The target is the TonB C-terminal domain-containing protein from Flavobacterium: MRKLIQVVFLVFSIISFSQEKEKTVVVNDVQIIDLNSEIIPLTIVEQAPAFPNCKGIAIEKSQECFQTELMNHLKNNFRYPELAMEENIQGRFIAKFIIDENGTVIIQEIVGPNEAEILREEVKRIVLKLPKFEPAKHKGNIVKVKHSLPLTFKLQ

The starting binder is a nanobody, numbered sequentially along its chain: EVQLVESGGGLVEAGGSLRLSCVASGLTFRLPIMAWFRQVPGQEREFVSHIWVVDGDPYYADSVKGRFTISRDNAKNAMYLQMNELKPDDTAVYYCAATPTFSMGPRDPEDYDFWGQGTQVTVSS

Computed backbone of the complex, before any changes:
């Protein structure tokens, strides 16, 4: 009974210390965890979020499966809006989004030309059509991940 | 370092066939699309064909459609170009190209980030 109580106190102390450490670290690098947030870059997370077709695969294959299914999603859903084509509207966009601990996609920002709203709305549609994921895991814990997805609209 | 290595070029008589290969090595990420370009000295690189890695969906320039077939072996990280009914106008250096960036049907050289050194194809009359 007393040994179990001591182990519980040690675990709580470790958890509290780890949380405080993360709160005090402030760095402006892409690979650094932000204050009060465990948002990990998707490209470095141990277990990537899983598309339905990626559920149950080996952890070391999770990044490959995610990237493959993401490319498949883009190919199947990409459309050049007819009005943008008629108006010769082109541009490069970066969709910045999070996949949260529930596997839900949350758009943070869509960076691109201000005058190309039609294309910005198309980027938003493509990203919001992503499925609900099995959430990412890092060191055995469910985590939020962030991703930057570049998309180019160029008339050929 | 990402490297693309072409092979299979050579000299062939008009009406003949050649098969080009491109093997990718040193890659740290998946490439969504790979392509063949060709270049005659003093001219810009000309689009020949591209292939979507995920499903093998091909696209061809009008000048080669029906004569050339692009294919891919994902297990070998290899891309192939089967060239049939070759014409003297097909004489060029053929380049393998790839990009990690998603774009709808990229057909310009500037759309591609990685390039092989090229393989010479010469079609004699």

The site combines a helical face (including target M71, L74 and K75), nearby F78, and strand and loop residues (R92, P150 to T152, K154, Q156). The binder's CDR1 and CDR2 lie against the helix, while CDR3 reaches from there to the strands. All structures and outcomes here are computational predictions, not measured by experiment.

The first candidate has D55->L and P100->Q. D55 in CDR2 forms a salt bridge with target K75, while P100 in CDR3 has no steady contact. The pair is inferior by the score. L55 packs on target M71, N72 and K75, and Q100 grazes P150. The lost bridge may contribute, but the contacts don't settle the cause.

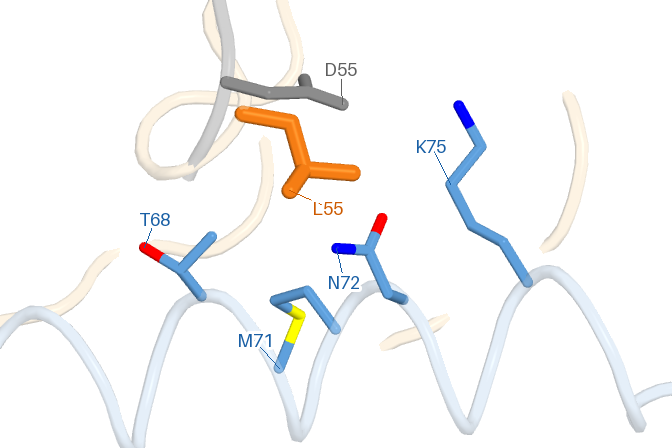
D55->L near target T68, M71, N72 and K75, old binder overlaid on the new pose, with the old side chain gray, the new orange and the target blue. Only one of the repeated predictions is pictured each time, with dashes for its possible hydrogen bonds; only those that persist from model to model count as bonds in the text.

Next are R107->L and D108->E in CDR3, where R107 rests on target Q156 and D108 pairs with K154. This is predicted to improve binding and becomes the parent sequence. L107 packs on target T152, E108 lies against K154, and binder T101 gains a hydrogen bond to the L151 backbone. Removing a positive charge near the target lysine may help.

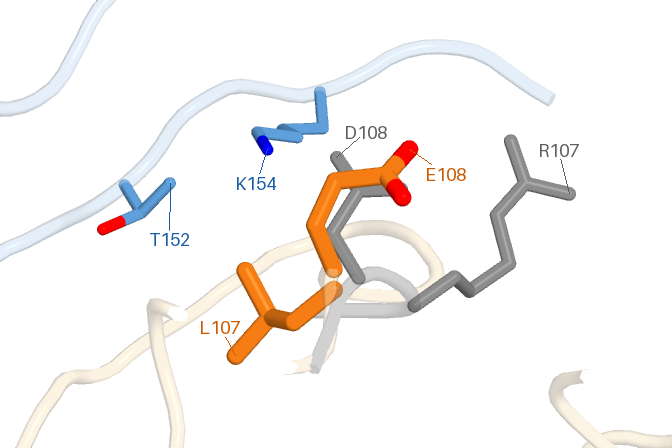
R107->L and D108->E beside target T152 and K154, with the old binder overlaid.

P32->G and F102->G remove two side chains. P32 in CDR1 touches target M71. F102 in CDR3 packs among target L74, K75, F78 and L151, and its backbone hydrogen-bonds to those of P150 and T152. The calculation strongly disfavors this, and no reliable pose emerges. Glycine probably leaves the hydrophobic patch uncovered and loosens both loops.

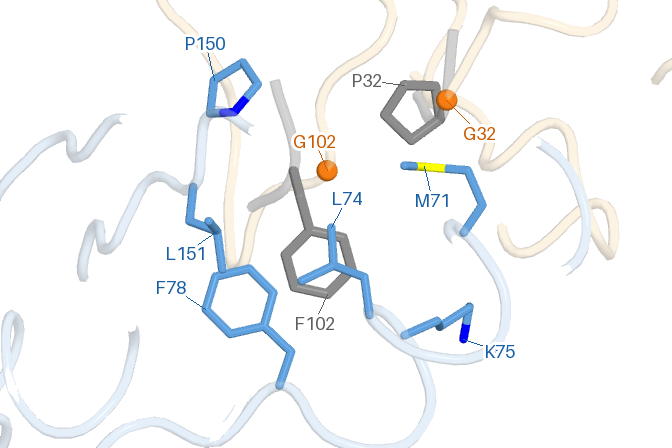
F102->G and P32->G with target M71, L74, K75, F78, P150 and L151.

Another candidate combines F29->R with F102->K. F29 in CDR1 lies on target Q63, E64 and Q67, while F102 covers the hydrophobic patch. These are expected to hurt badly, and the binder cannot be placed with confidence. Burying lysine among nonpolar groups is a plausible cost.

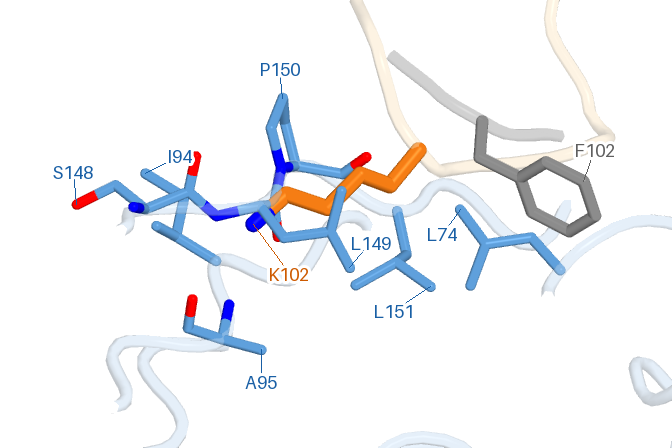
F102->K overlaid on the parent's pose, near target L74, L149, P150 and L151.

F29->L with S103->R changes the same helix contact and a CDR3 serine that hydrogen-bonds to the target T152 backbone. The result is far inferior by the score, with no dependable pose. Arginine may be too bulky so close to the strand, though losing the F29 ring could also matter.

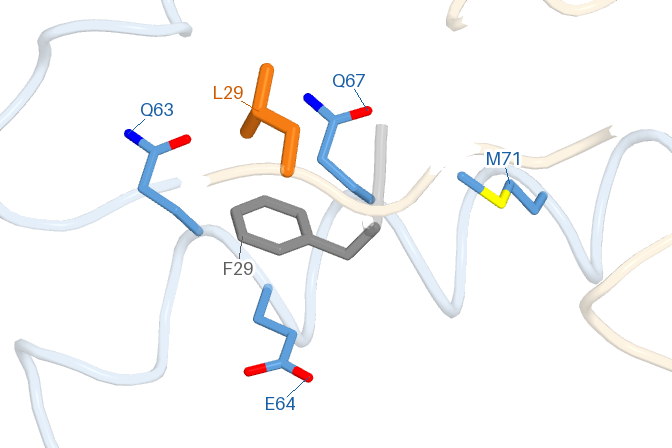
F29->L overlaid on the parent's pose, beside target Q63, E64, Q67 and M71.

D55->L returns, now with P106->I in CDR3. D55 still bridges to target K75, and P106 rests on Q156. The calculation favors this pair, making it the parent sequence. The pose shifts: L55 brushes target M71 and N72, binder V54 gains T68, and F29 leaves E64 and Q67. The I106 backbone hydrogen-bonds to target Q156, perhaps helped by the removal of proline's ring constraint. The D55 bridge appears dispensable here.

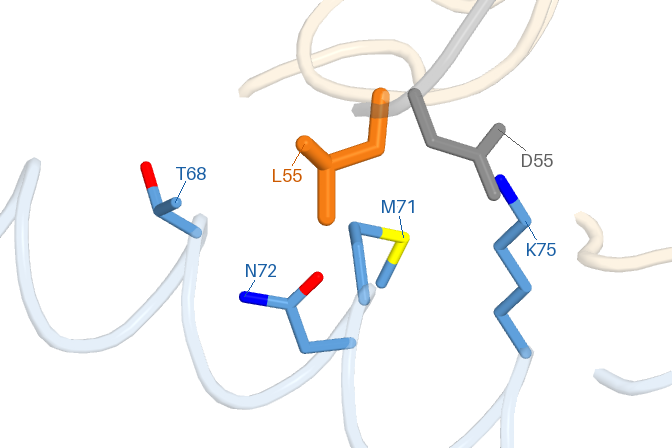
D55->L with target T68, M71, N72 and K75.

Then come F102->Y, at the ring touching target L74, K75 and F78, and I106->V, at the backbone contact with Q156. They are predicted to impair binding severely. Both positions keep their backbone hydrogen bonds, but the pose moves, and binder T101 and E108 lose packing on target T152 and K154, respectively. The added hydroxyl may suit the nonpolar patch poorly.

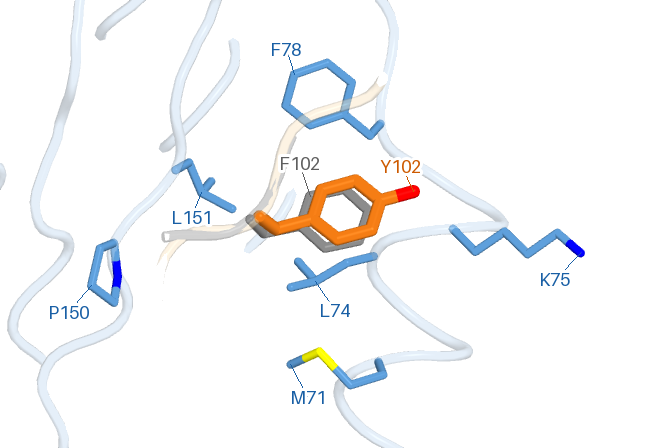
F102->Y among target M71, L74, K75, F78, P150 and L151.

P32->V and P100->Q replace prolines that pack on target M71 and P150, respectively. This candidate is superior by the score and is carried forward as the parent sequence. V32 only skims target M71, and Q100 skims R92 and P150, but binder F102 regains L151. The loops may settle better with these replacements, which such light contacts cannot confirm.

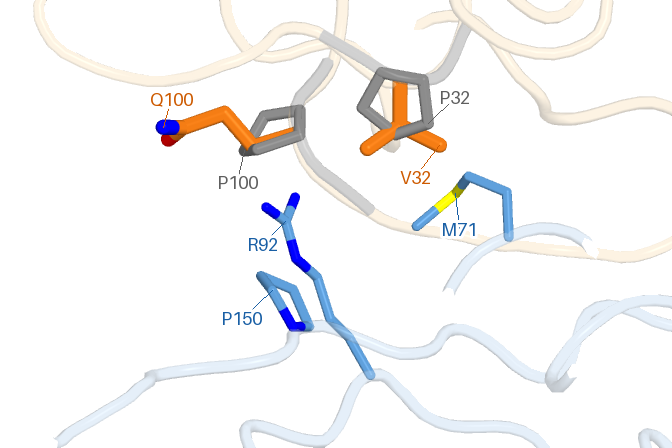
P100->Q and P32->V near target M71, R92 and P150.

Now take R30->Q and T101->R. R30 in CDR1 touches target Q67. T101 in CDR3 packs on target R92, P150 and T152 and hydrogen-bonds along the backbone from P150 to T152. The pair is expected to hurt. Q30 reaches target T43 and R101 keeps several hydrogen bonds, but its charge sits near target R92, and the binder's salt bridges from D113 to R92 and E110 to K154 disappear. Repulsion is a likely contributor.

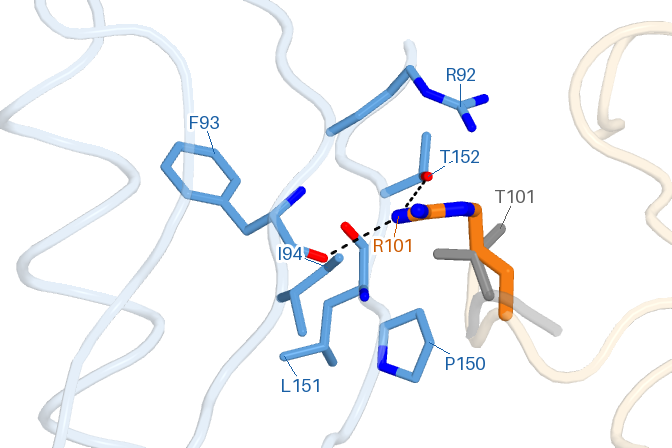
T101->R with target R92, F93, I94, P150, L151 and T152.

In F102->L with G105->Y, the old ring contacts target L74, F78 and L151, and the CDR3 glycine grazes Q156. Predicted binding is greatly impaired, and the pose is uncertain. Leucine may cover the patch less fully, or tyrosine may disrupt a loop shape that needs glycine.

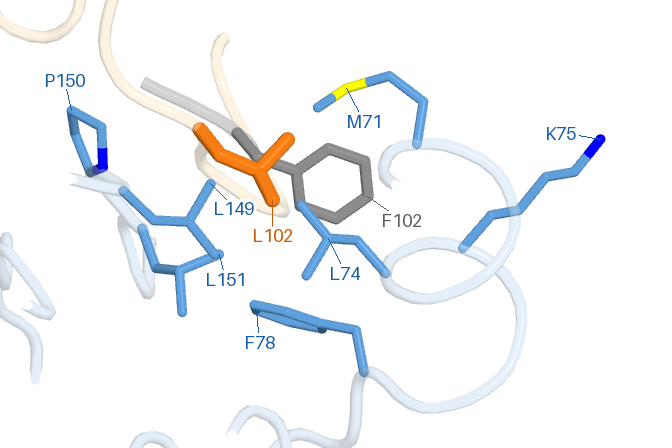
F102->L overlaid on the parent's pose, with target L74, F78 and L151 among its neighbors.

T99->S and T101->K alter a faint CDR3 contact with target R92 and the threonine bonded to the strand. The calculation heavily disfavors them and gives no trustworthy pose. Lysine would remove the threonine hydroxyl and bring positive charge toward target R92.

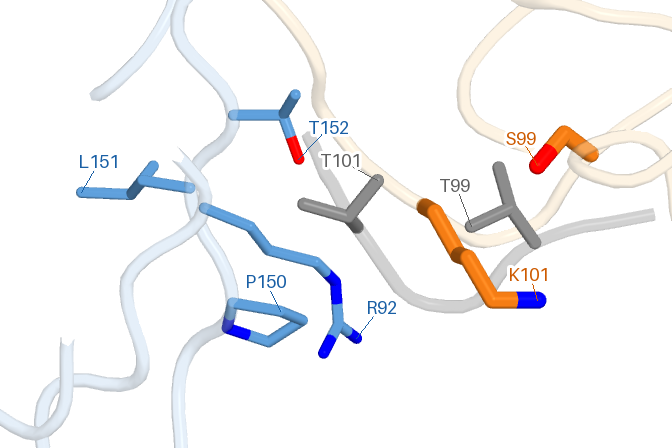
T101->K and T99->S by target R92, P150, L151 and T152.

T101->V comes with D111->P, changing that threonine and a CDR3 salt bridge to target K154. This is expected to hurt considerably, and no convincing complex results. Valine has threonine's shape without its hydroxyl, so lost hydrogen bonding is a suspect, but proline also removes a charge and constrains the loop.

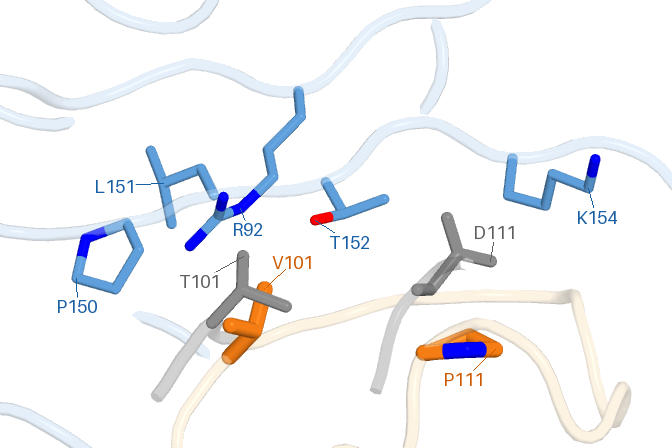
T101->V and D111->P with target R92, P150, L151, T152 and K154.

R30->E and S103->E put acids where the binder touches target Q67 and hydrogen-bonds to the T152 backbone. By the score, this candidate is much inferior. E30 packs on target T43, and E103 bonds to Q156 in place of the T152 backbone. Binder T101 loses strand contacts and W52 leaves target K75. A long side chain at 103 may pry CDR3 from the strand.

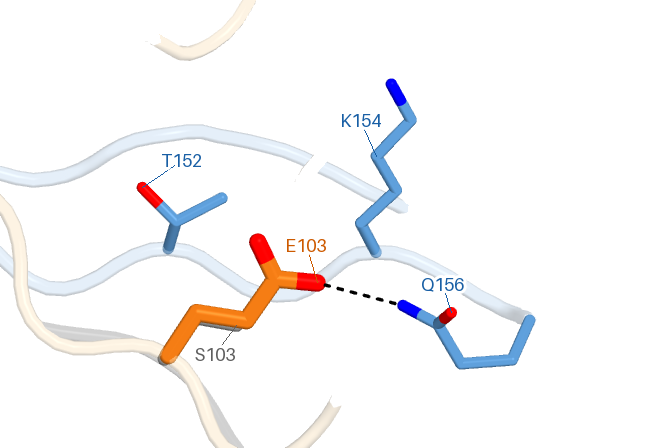
S103->E beside target T152, K154 and Q156.

With T101->Q and I106->Q, the positions changed are those bonded to the target strand and to Q156. The calculation strongly disfavors the pair, leaving the pose unresolved. Glutamine is polar, but probably too long to reproduce threonine's close hydrogen bonds.

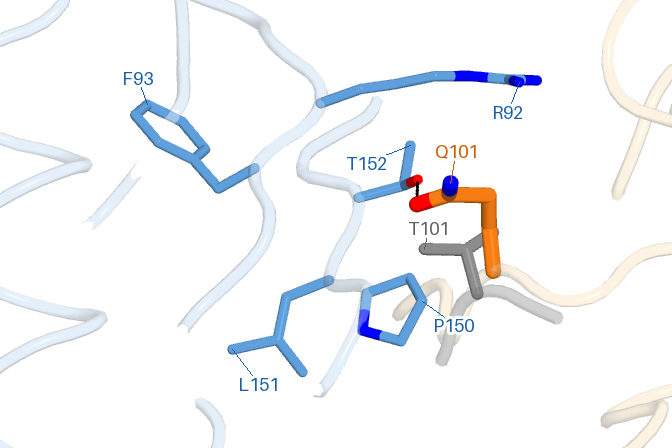
T101->Q near target R92, F93, P150, L151 and T152.

L55->V accompanies another F102->Y. L55 now packs on target M71 and K75, and F102 on L74, F78 and L151. Binding is predicted to suffer greatly, with no credible pose. Tyrosine has fared poorly alongside two different mutations, which points toward its hydroxyl, although valine's shorter reach may contribute.

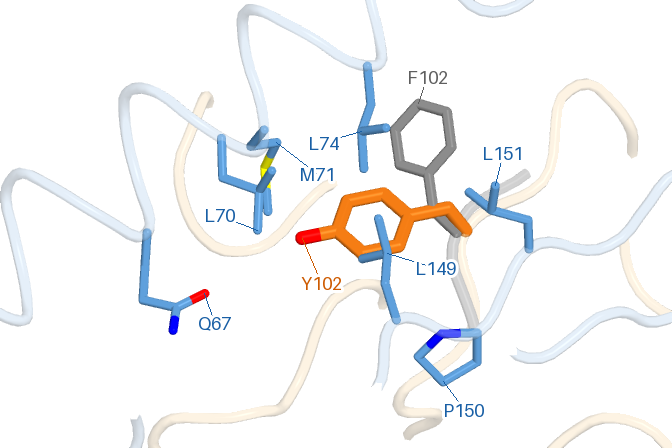
F102->Y with nearby target residues including M71, L74, P150 and L151.

I106->Y and D113->W enlarge two CDR3 residues, one bonded through its backbone to target Q156 and one salt-bridged to R92. They are expected to hurt a great deal. Y106 packs on target Q156 and W113 on P150, but both original polar contacts vanish. Although binder D111 picks up target R92, T101 loses its R92 packing and L151 hydrogen bond. The added bulk seems a poor trade.

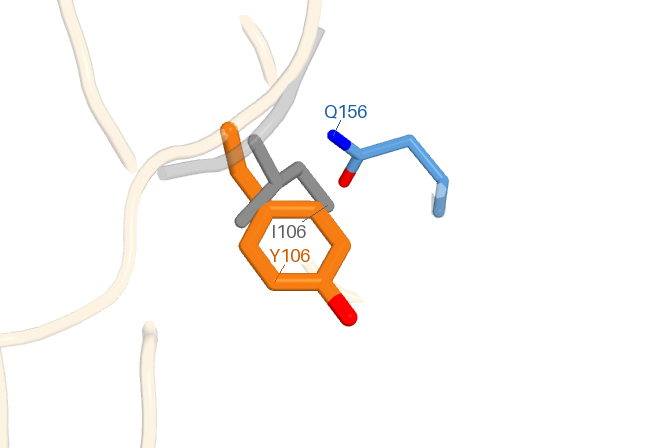
I106->Y beside target Q156.

The best design carries P32->V, D55->L, P100->Q, P106->I, R107->L and D108->E. It is far superior to the start by the score, and its modelled interface is confident: EVQLVESGGGLVEAGGSLRLSCVASGLTFRLVIMAWFRQVPGQEREFVSHIWVVLGDPYYADSVKGRFTISRDNAKNAMYLQMNELKPDDTAVYYCAATQTFSMGILEPEDYDFWGQGTQVTVSS

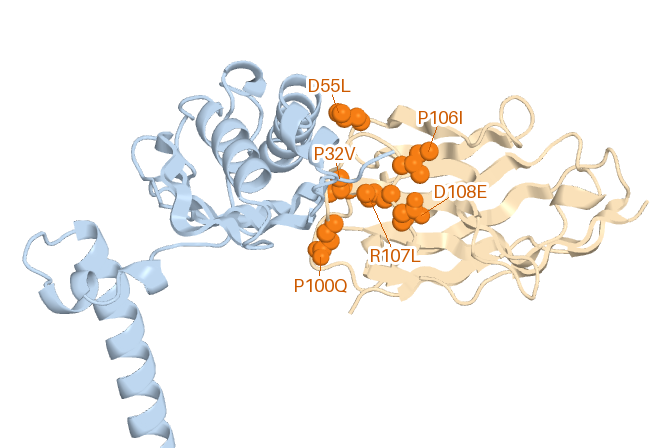
The final complex, target pale blue and binder pale orange, with side chains that differ from the start as orange spheres.

For this target, the predictions favor a CDR3 held closely against the P150 to T152 strand. Binder T101 and S103 supply small hydroxyl side chains for hydrogen bonds, while F102 pairs its backbone with the strand and sets a nonpolar ring on target L74, F78 and L151. Binder M104 also covers F78. Around this core, the favored design has aliphatic residues at 106 and 107, and acids facing the target's positive charges: E108, E110 and D111 at K154, D113 at R92, and D57 at K75. Binder W52, V54 and L55 pack along the helix.

The calculations argue against replacing F102, even with tyrosine or leucine, against positive charge or a lost hydroxyl at 101, and against long charged residues at 103. Since every candidate changes two positions, these preferences are inferred from recurring patterns, and no mutation's effect is isolated.